Student: The target is the BppU N-terminal domain-containing protein: MDSLRYVIGERKYVRLFVYSYKNEPFYVRAAEYELLNPAGEIETSGTCDVTAVENGTNILVLVEPKLEGTYTLKIDYDIGEEHLKKSVEIEVVADD

The starting antibody Fv, with heavy (HC) and light (LC) chains each numbered sequentially, is: VH: QVKLVESGGGVVQPGRSLRLSCEASGFTFSDYDMHWVRQAPGKGLEWVAVIYDGGGNTYYADSVKGRFTISRDNSKNTVFMQMDSLRAEDTAVYYCHRDMQQLGDEKDYWGQGTLVTVSS VL: DIQMTQSPSTLSASVGDRVTITCRASQSVLDFLAWYQQKAGKAPKLLIYKADDLDSGVPSRFSGSGSETDFTLTISSLQPDDVATYYCQQNLNLPLTFGQGTKVEIK

Backbone model:
Amino acid sequence: MDSLRYVIGERKYVRLFVYSYKNEPFYVRAAEYELLNPAGEIETSGTCDVTAVENGTNILVLVEPKLEGTYTLKIDYDIGEEHLKKSVEIEVVADD
Amino acid sequence: QVKLVESGGGVVQPGRSLRLSCEASGFTFSDYDMHWVRQAPGKGLEWVAVIYDGGGNTYYADSVKGRFTISRDNSKNTVFMQMDSLRAEDTAVYYCHRDMQQLGDEKDYWGQGTLVTVSS
Amino acid sequence: DIQMTQSPSTLSASVGDRVTITCRASQSVLDFLAWYQQKAGKAPKLLIYKADDLDSGVPSRFSGSGSETDFTLTISSLQPDDVATYYCQQNLNLPLTFGQGTKVEIK
């Protein structure tokens, strides 16, 4: 299960790294995200930052959750003809 | 509990070969990229190689490219490193390393290391 | 390649002192920076990940700060158990790269 932990007030990147199993060049054509708060409402959404690196591509989302509880980050991205989806739970806990 | 156990180190002459193994337990091995990191005696840490969870993609530090081959057998929960054309500068403790998962588990784990000594 | 430069190379301090180690990246690594502690004869142990997140079981006297290119590890009150070599490491891009290390000693 993909699950991340944040402390309320943090502002940090979530990284989805993608690479070709056949070790062939590829682009991420489009990458978008929605950040759903514990009530299931979109808190933020937009275009992901996409950065090619030597061995693949980083799809990055800067996340700063406003509430405590379980968020869902949904990332939709395209590689060639494929439309791919990833969901990540983010547990936001109180500041100690 | 995550555990990584390296083996296969030893003393070899320059130009010879050695094969390292790292047996993993306590996690779903096939879901994780695996790394080798080395440390020459009295020196700092140097990343050596990675094999991605699919087993088809590998990447190497320039210092070992063309001489070392990382591979994995997911049915045995084992990652390997074949080291050919060994040089004195390859003398190091070699650590098996499960790096922080980029999405999901944000912790890493290290084995105890296995010593490779390359000397005449 | 992203070069990681630590300062100082060696640090000598008294028990109870505040100790600060810095790490500079040659290009931005965002918040993808970890700190490791390594005691003689042992594997490195993760202290801090994502620049300032403490690994479970690590004493609260350890803290991390910084982002992009400039990062700091702080030990608020140095203890004898903290004698070790400390490494920063970026994991944004391959090759993964470590700082050269900072050896911390008690006076």

Every structure and outcome here is a computed prediction, with nothing measured in a lab.

The first trial swaps HC G56R and LC L92A. HC G56 grazes target Y21, and the LC L92 backbone hydrogen-bonds to target R15. What happens to affinity?

Tutor: Predicted affinity falls sharply, and no reliable pose emerges. Arginine may crowd the glycine's position, or alanine may leave its loop less supported. The start remains the parent sequence.

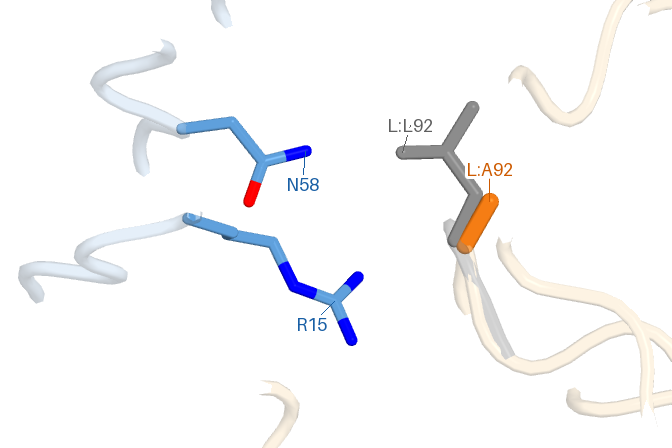
LC L92A is overlaid on the earlier pose near target R15 and N58, with the old side chain gray, the new orange and target residues blue. The close-ups each come from a single predicted structure, whose polar contacts are dashed; the text goes by what most predictions agree on, which may be fewer bonds.

Student: HC G54 skims target Y19 and Y21, and LC N93 rests on target V53. Is binding tighter, looser or the same with HC G54D and LC N93D?

Tutor: Looser, by prediction. LC D93 keeps target V53 and bonds to the target E54 backbone, but HC D54 only skims target Y21, and HC N57 leaves target N23. Added negative charge near target E54 may outweigh the new bond.

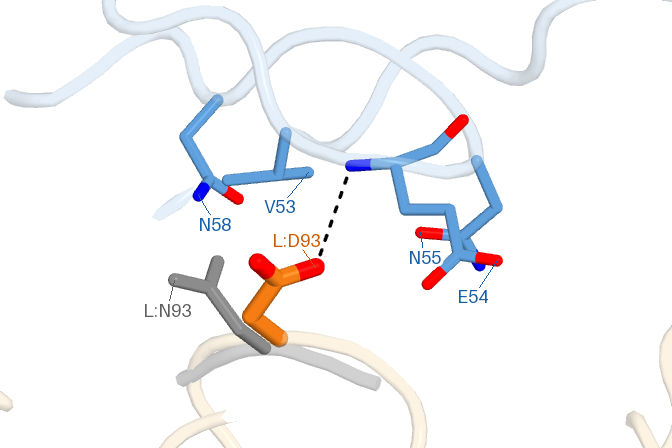
LC N93D is shown with target V53, E54, N55 and N58.

Student: Next come HC Y52W, HC G54L and LC D31K. HC Y52 lies against target F17 and Y19 and hydrogen-bonds to N55, with HC G54 nearby. LC D31 contacts target K12 and Y13, bonding to the latter's backbone. Does this variant at least match the parent sequence?

Tutor: No, it is predicted to fall far short, with no dependable pose. The larger HC residues may crowd target Y19, and lysine may repel target K12.

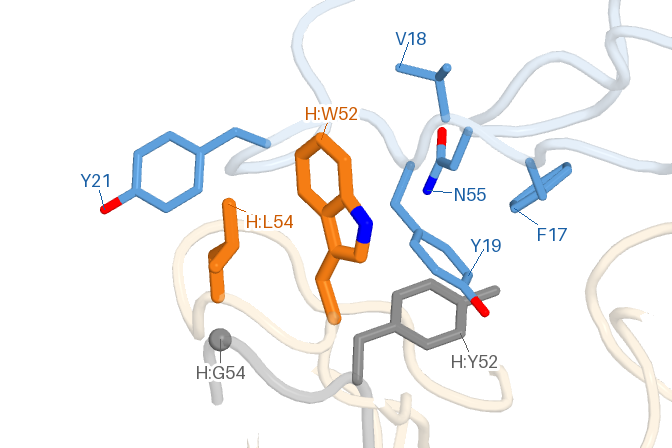
HC Y52W and G54L appear beside target F17, Y19, Y21 and N55.

Student: How would you describe the impact of HC Y59M with LC L30H? HC Y59 hydrogen-bonds to target N23 and the N55 backbone, while LC L30 touches target Y13 and L60.

Tutor: Positive, in the prediction, so this becomes the parent sequence. HC M59 meets target E54, and LC H30 keeps only target Y13. Histidine's ring may suit that tyrosine, though neither swap is isolated.

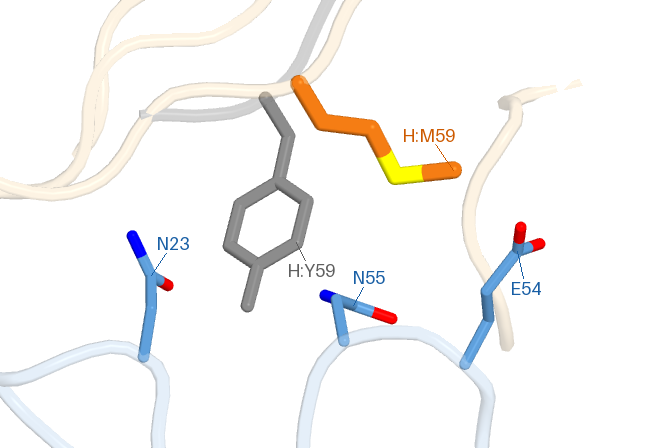
HC Y59M is shown with target N23, E54 and N55.

Student: LC H30 sits on target Y13, and LC D52 forms a salt bridge with target K12, close to target E10. What happens to binding with LC H30L and D52Y?

Tutor: It is predicted to drop steeply, leaving the pose uncertain. Tyrosine cannot make that salt bridge, a plausible cost alongside losing the histidine.

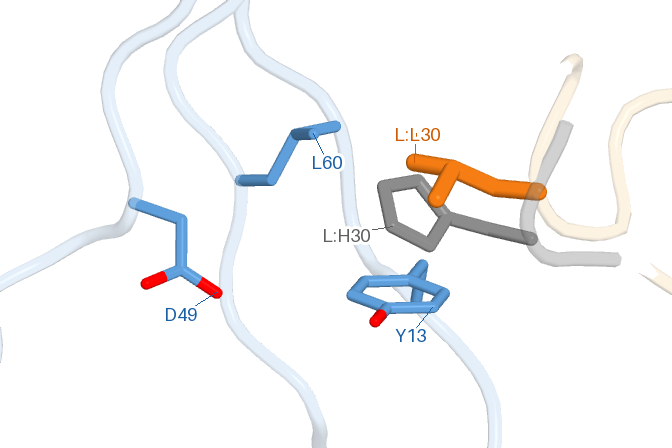
LC H30L is shown with target Y13, D49 and L60.

Student: What happens to affinity with HC E106Y, LC H30L and LC N93D? The old residues touch target L4, Y13 and V53 respectively, and LC N93 also bonds to target N58.

Tutor: Modelled affinity falls heavily, with no trustworthy pose to explain why. Both LC swaps appear in earlier losses, which makes them suspects without settling the cause.

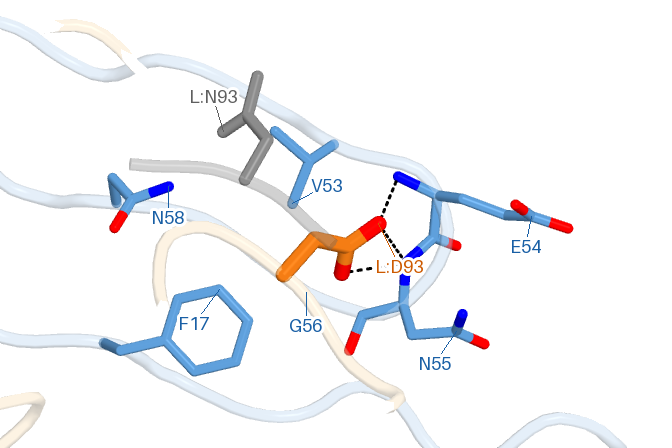
LC N93D appears among target F17, V53, E54, N55 and N58.

Student: Give me a verdict on HC E106D, LC D31Y and LC F32L. HC E106 touches target L4, LC D31 meets target K12 and Y13, and LC F32 spans target Y13, R15 and L60.

Tutor: Much looser, as computed, and without a settled pose. Leucine may not replace the broad aromatic face, and tyrosine removes a negative charge beside target K12.

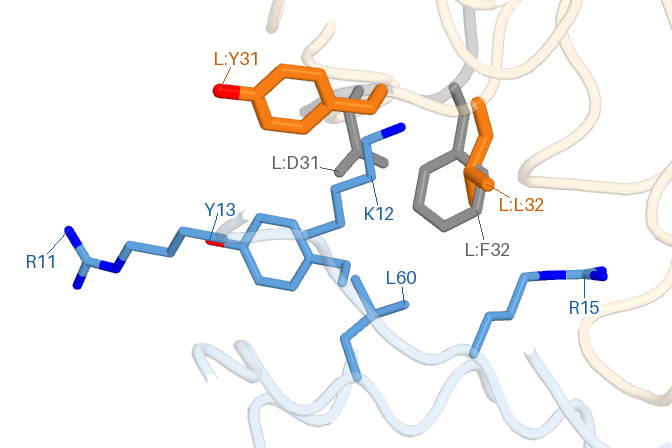
LC F32L and D31Y are shown with target K12, Y13, R15 and L60.

Student: HC K107 has no lasting target contact, and the LC N91 backbone bonds to target R15. I need something as good as the parent sequence. Does HC K107R with LC N91D clear that bar?

Tutor: No, its predicted binding falls short. LC D91 keeps the bond and adds a salt bridge to target R15, but packing is lost between HC Y52 and target N55, and between HC E106 and target L4. Those losses may outweigh the bridge.

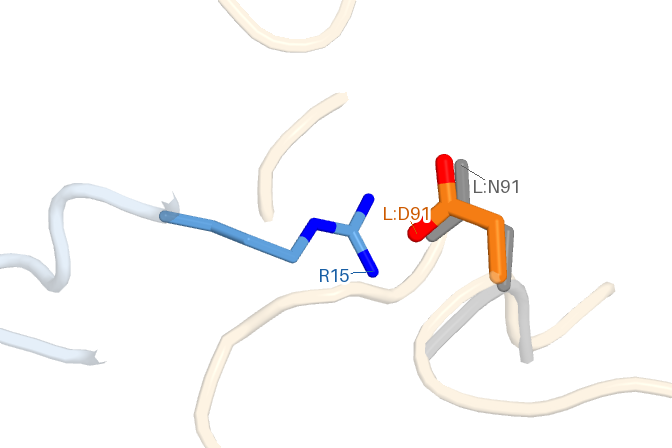
LC N91D is shown with target R15.

Student: HC M59 leans on target E54, and HC E106 on target L4. What is the impact of HC M59Y and E106Y?

Tutor: Positive, according to the prediction, and both swaps carry forward. HC Y59 packs against target N55, which HC Y52 stops doing, and HC Y106 has no stable contact. These contacts don't readily explain the gain.

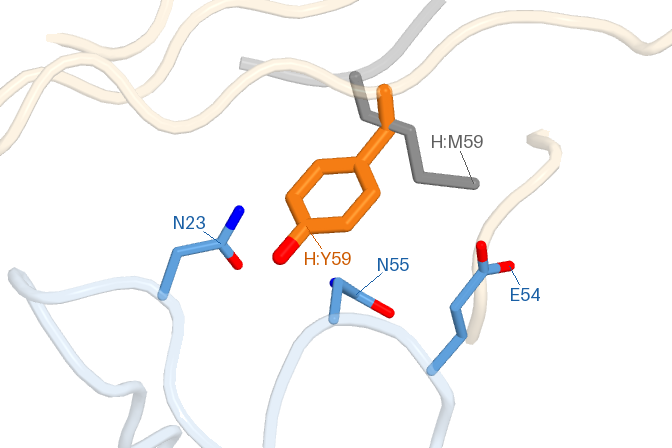
HC M59Y appears beside target N23, E54 and N55.

Student: What happens to binding with HC D53Q, HC N57Q and LC D31E? HC D53 bonds to target Y19, HC N57 touches that ring and bonds to the target S20 backbone, and LC D31 contacts target K12 and Y13.

Tutor: It is expected to go far down. HC Q53 loses its bond, though HC Q57 adds one to the target Y21 backbone. LC E31 keeps its contacts, but LC K50 loses its backbone bond to target K12. Longer side chains may upset the spacing.

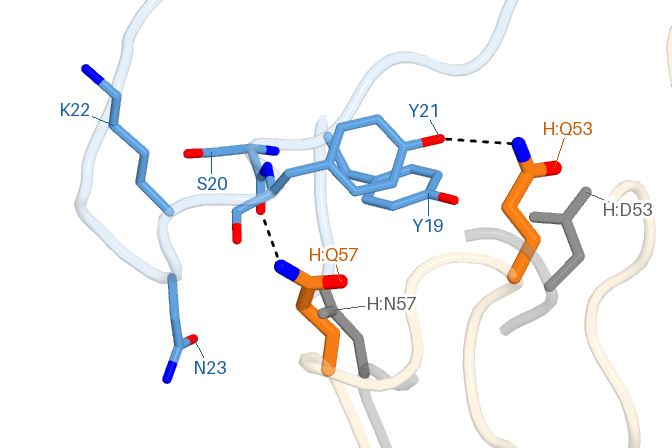
HC N57Q and D53Q are shown with target Y19, S20 and Y21.

Student: HC L103 nestles among target D2, R15, L16 and V88, and LC D31 still meets target K12 and Y13. What do HC L103W and LC D31L do to affinity?

Tutor: Predicted affinity plunges, and no convincing pose forms. Tryptophan may be too large for that patch, while leucine gives up aspartate's polar chemistry.

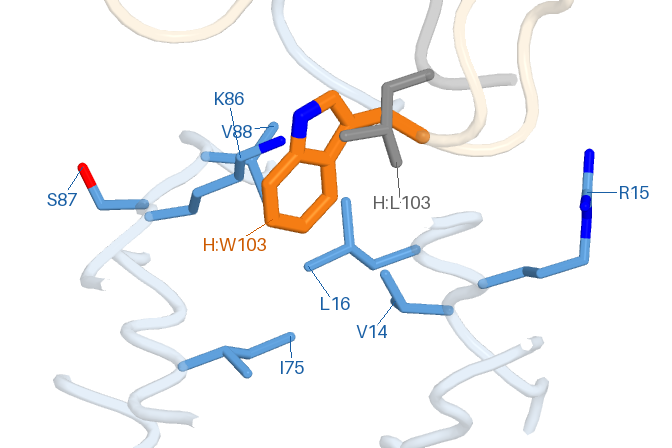
HC L103W appears among target R15, L16, K86 and V88.

Student: HC G104 brushes target S3 and L4, while HC Y106 has no regular partner. Tighter, looser or the same for HC G104E and Y106A?

Tutor: Looser, as modelled. HC E104 only brushes target L4, and HC A106 makes no lasting contact. HC Y59 gains a bond to target N23, but LC K50 loses its bond to target K12. Glutamate may be unwelcome near target D2.

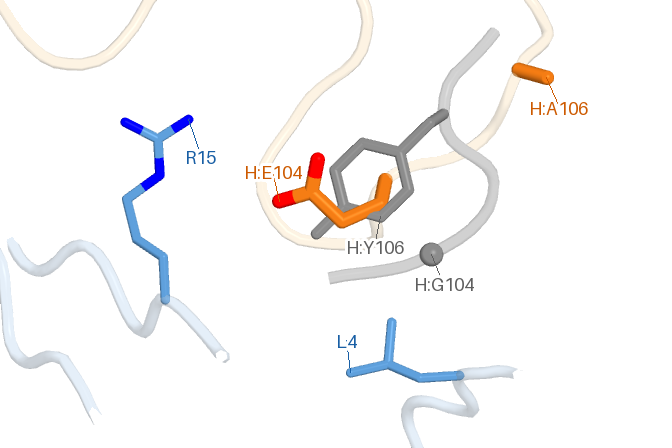
HC G104E and Y106A appear with target L4 and R15, with the old binder overlaid on the new pose.

Student: HC Y52 engages target F17, Y19 and N55, and LC K50 bonds to target K12 and Y13. Does HC Y52V with LC K50H hold up against the parent sequence?

Tutor: No, it falls short in the prediction. LC H50 preserves the lysine's contacts, but HC V52 keeps only target Y19, whose hydrogen bond shifts from HC D53 to HC D33. Losing tyrosine's reach seems the likelier cost.

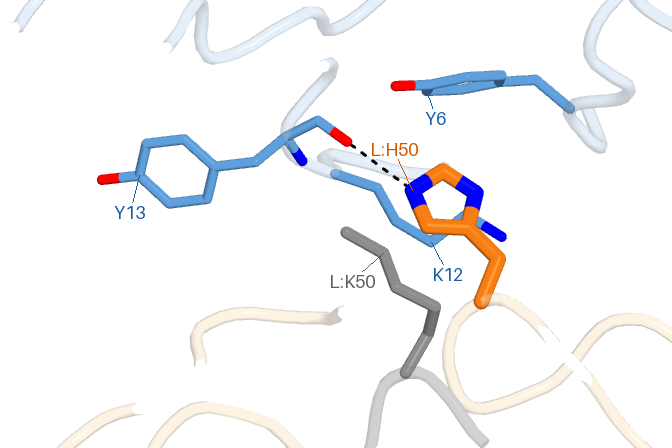
LC K50H is shown with target Y6, K12 and Y13.

Student: HC Q102 now only grazes target R15, and LC D31 lies against target K12 and Y13. What impact do HC Q102R and LC D31E have?

Tutor: Strongly negative, by prediction. HC R102 finds no stable partner, although LC E31 keeps its contacts and HC L103 gains target L4. Repulsion from target R15 is possible, but the contacts explain little.

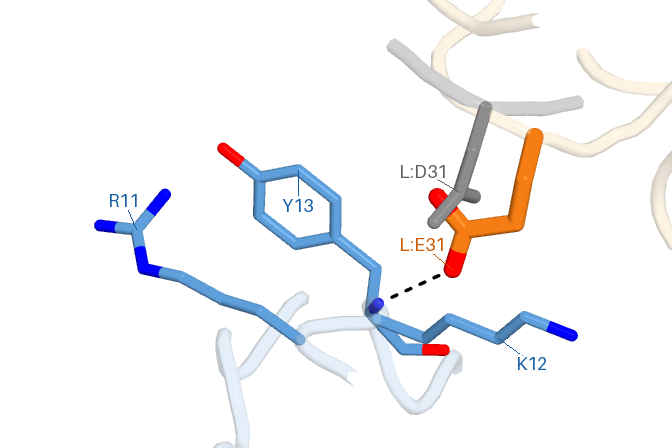
LC D31E is shown with target R11, K12 and Y13.

Student: What happens to binding with LC H30L and D52E? The histidine touches target Y13, and the aspartate pairs with target K12.

Tutor: It is predicted to go down sharply. LC L30 touches target Y13 and L60, and HC Y59 gains bonds to target N23 and N55. However, LC E52 loses the salt bridge and LC K50 its bond to target K12, suggesting that the charge needs precise placement.

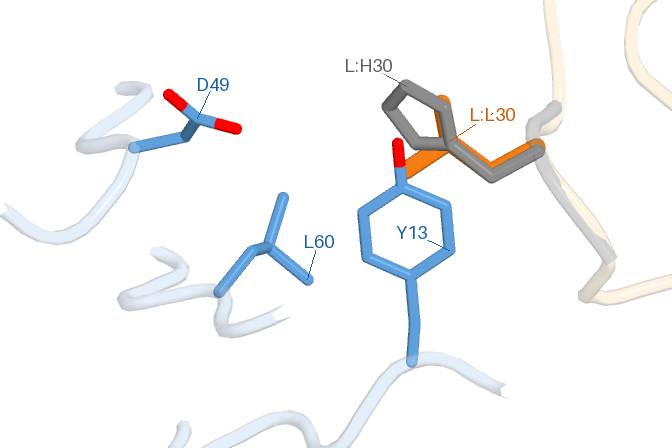
LC H30L appears beside target Y13, D49 and L60.

Student: HC L103 contacts target D2, R15, L16 and V88, HC G104 skims target S3 and L4, and LC L94 rests on target N55. What happens to affinity with HC L103V, HC G104H and LC L94D?

Tutor: Predicted affinity rises, and all three swaps are kept. HC V103 fits against target L16, K86 and V88, while HC H104 touches target D2 and bonds backbone to backbone with target S3. HC Y59 gains a bond to target E54, and LC L92 reaches target L60. LC D94 has no lasting contact, and LC N91 loses its bond to target R15. A better-seated HC loop may be responsible, but no swap is tested alone.

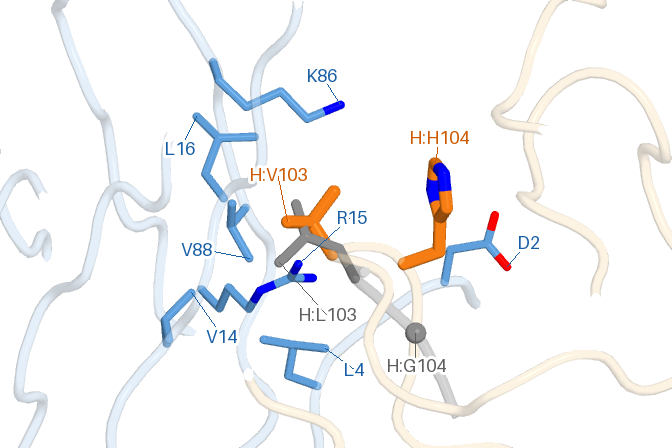
HC L103V and G104H are shown with target D2, L4, L16, K86 and V88.

Student: Which design is best overall?

Tutor: The one carrying HC L103V, G104H and E106Y with LC L30H and L94D: VH: QVKLVESGGGVVQPGRSLRLSCEASGFTFSDYDMHWVRQAPGKGLEWVAVIYDGGGNTYYADSVKGRFTISRDNSKNTVFMQMDSLRAEDTAVYYCHRDMQQVHDYKDYWGQGTLVTVSS VL: DIQMTQSPSTLSASVGDRVTITCRASQSVHDFLAWYQQKAGKAPKLLIYKADDLDSGVPSRFSGSGSETDFTLTISSLQPDDVATYYCQQNLNDPLTFGQGTKVEIK

It is predicted to bind far better than the start, with a confidently modelled interface in which HC Y106 touches target L4.

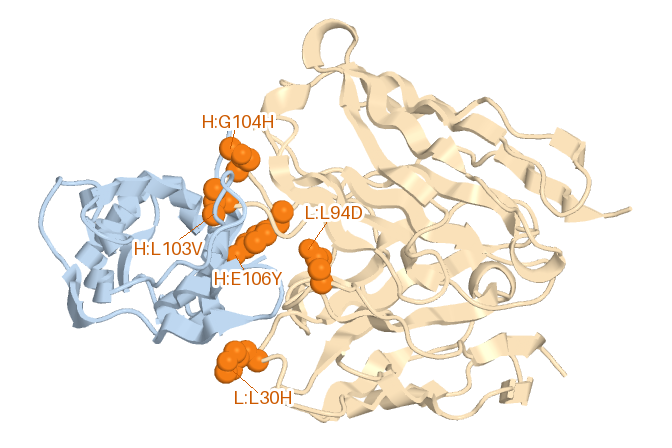
The final complex shows the target in pale blue, the binder in pale orange and side chains changed from the start as orange spheres.

Student: What does this target want from a binder?

Tutor: Around target K12 and Y13, the predictions favor short acids at LC 31, 52 and 53, rings at LC H30 and F32, and the bonds from LC K50. Around target F17, Y19 and N55, they favor HC Y52 and Y59 with short polar HC D53 and N57. Target L16 and V88 appear to suit a compact hydrophobe at HC 103, with HC H104 alongside at target D2 and S3.

They disfavor replacing LC D31 or D52, even with glutamate, returning LC 30 to leucine, placing tryptophan at HC 52 or 103, and adding acids at LC 91 or 93. Every trial combines swaps, so each single-position preference remains an inference.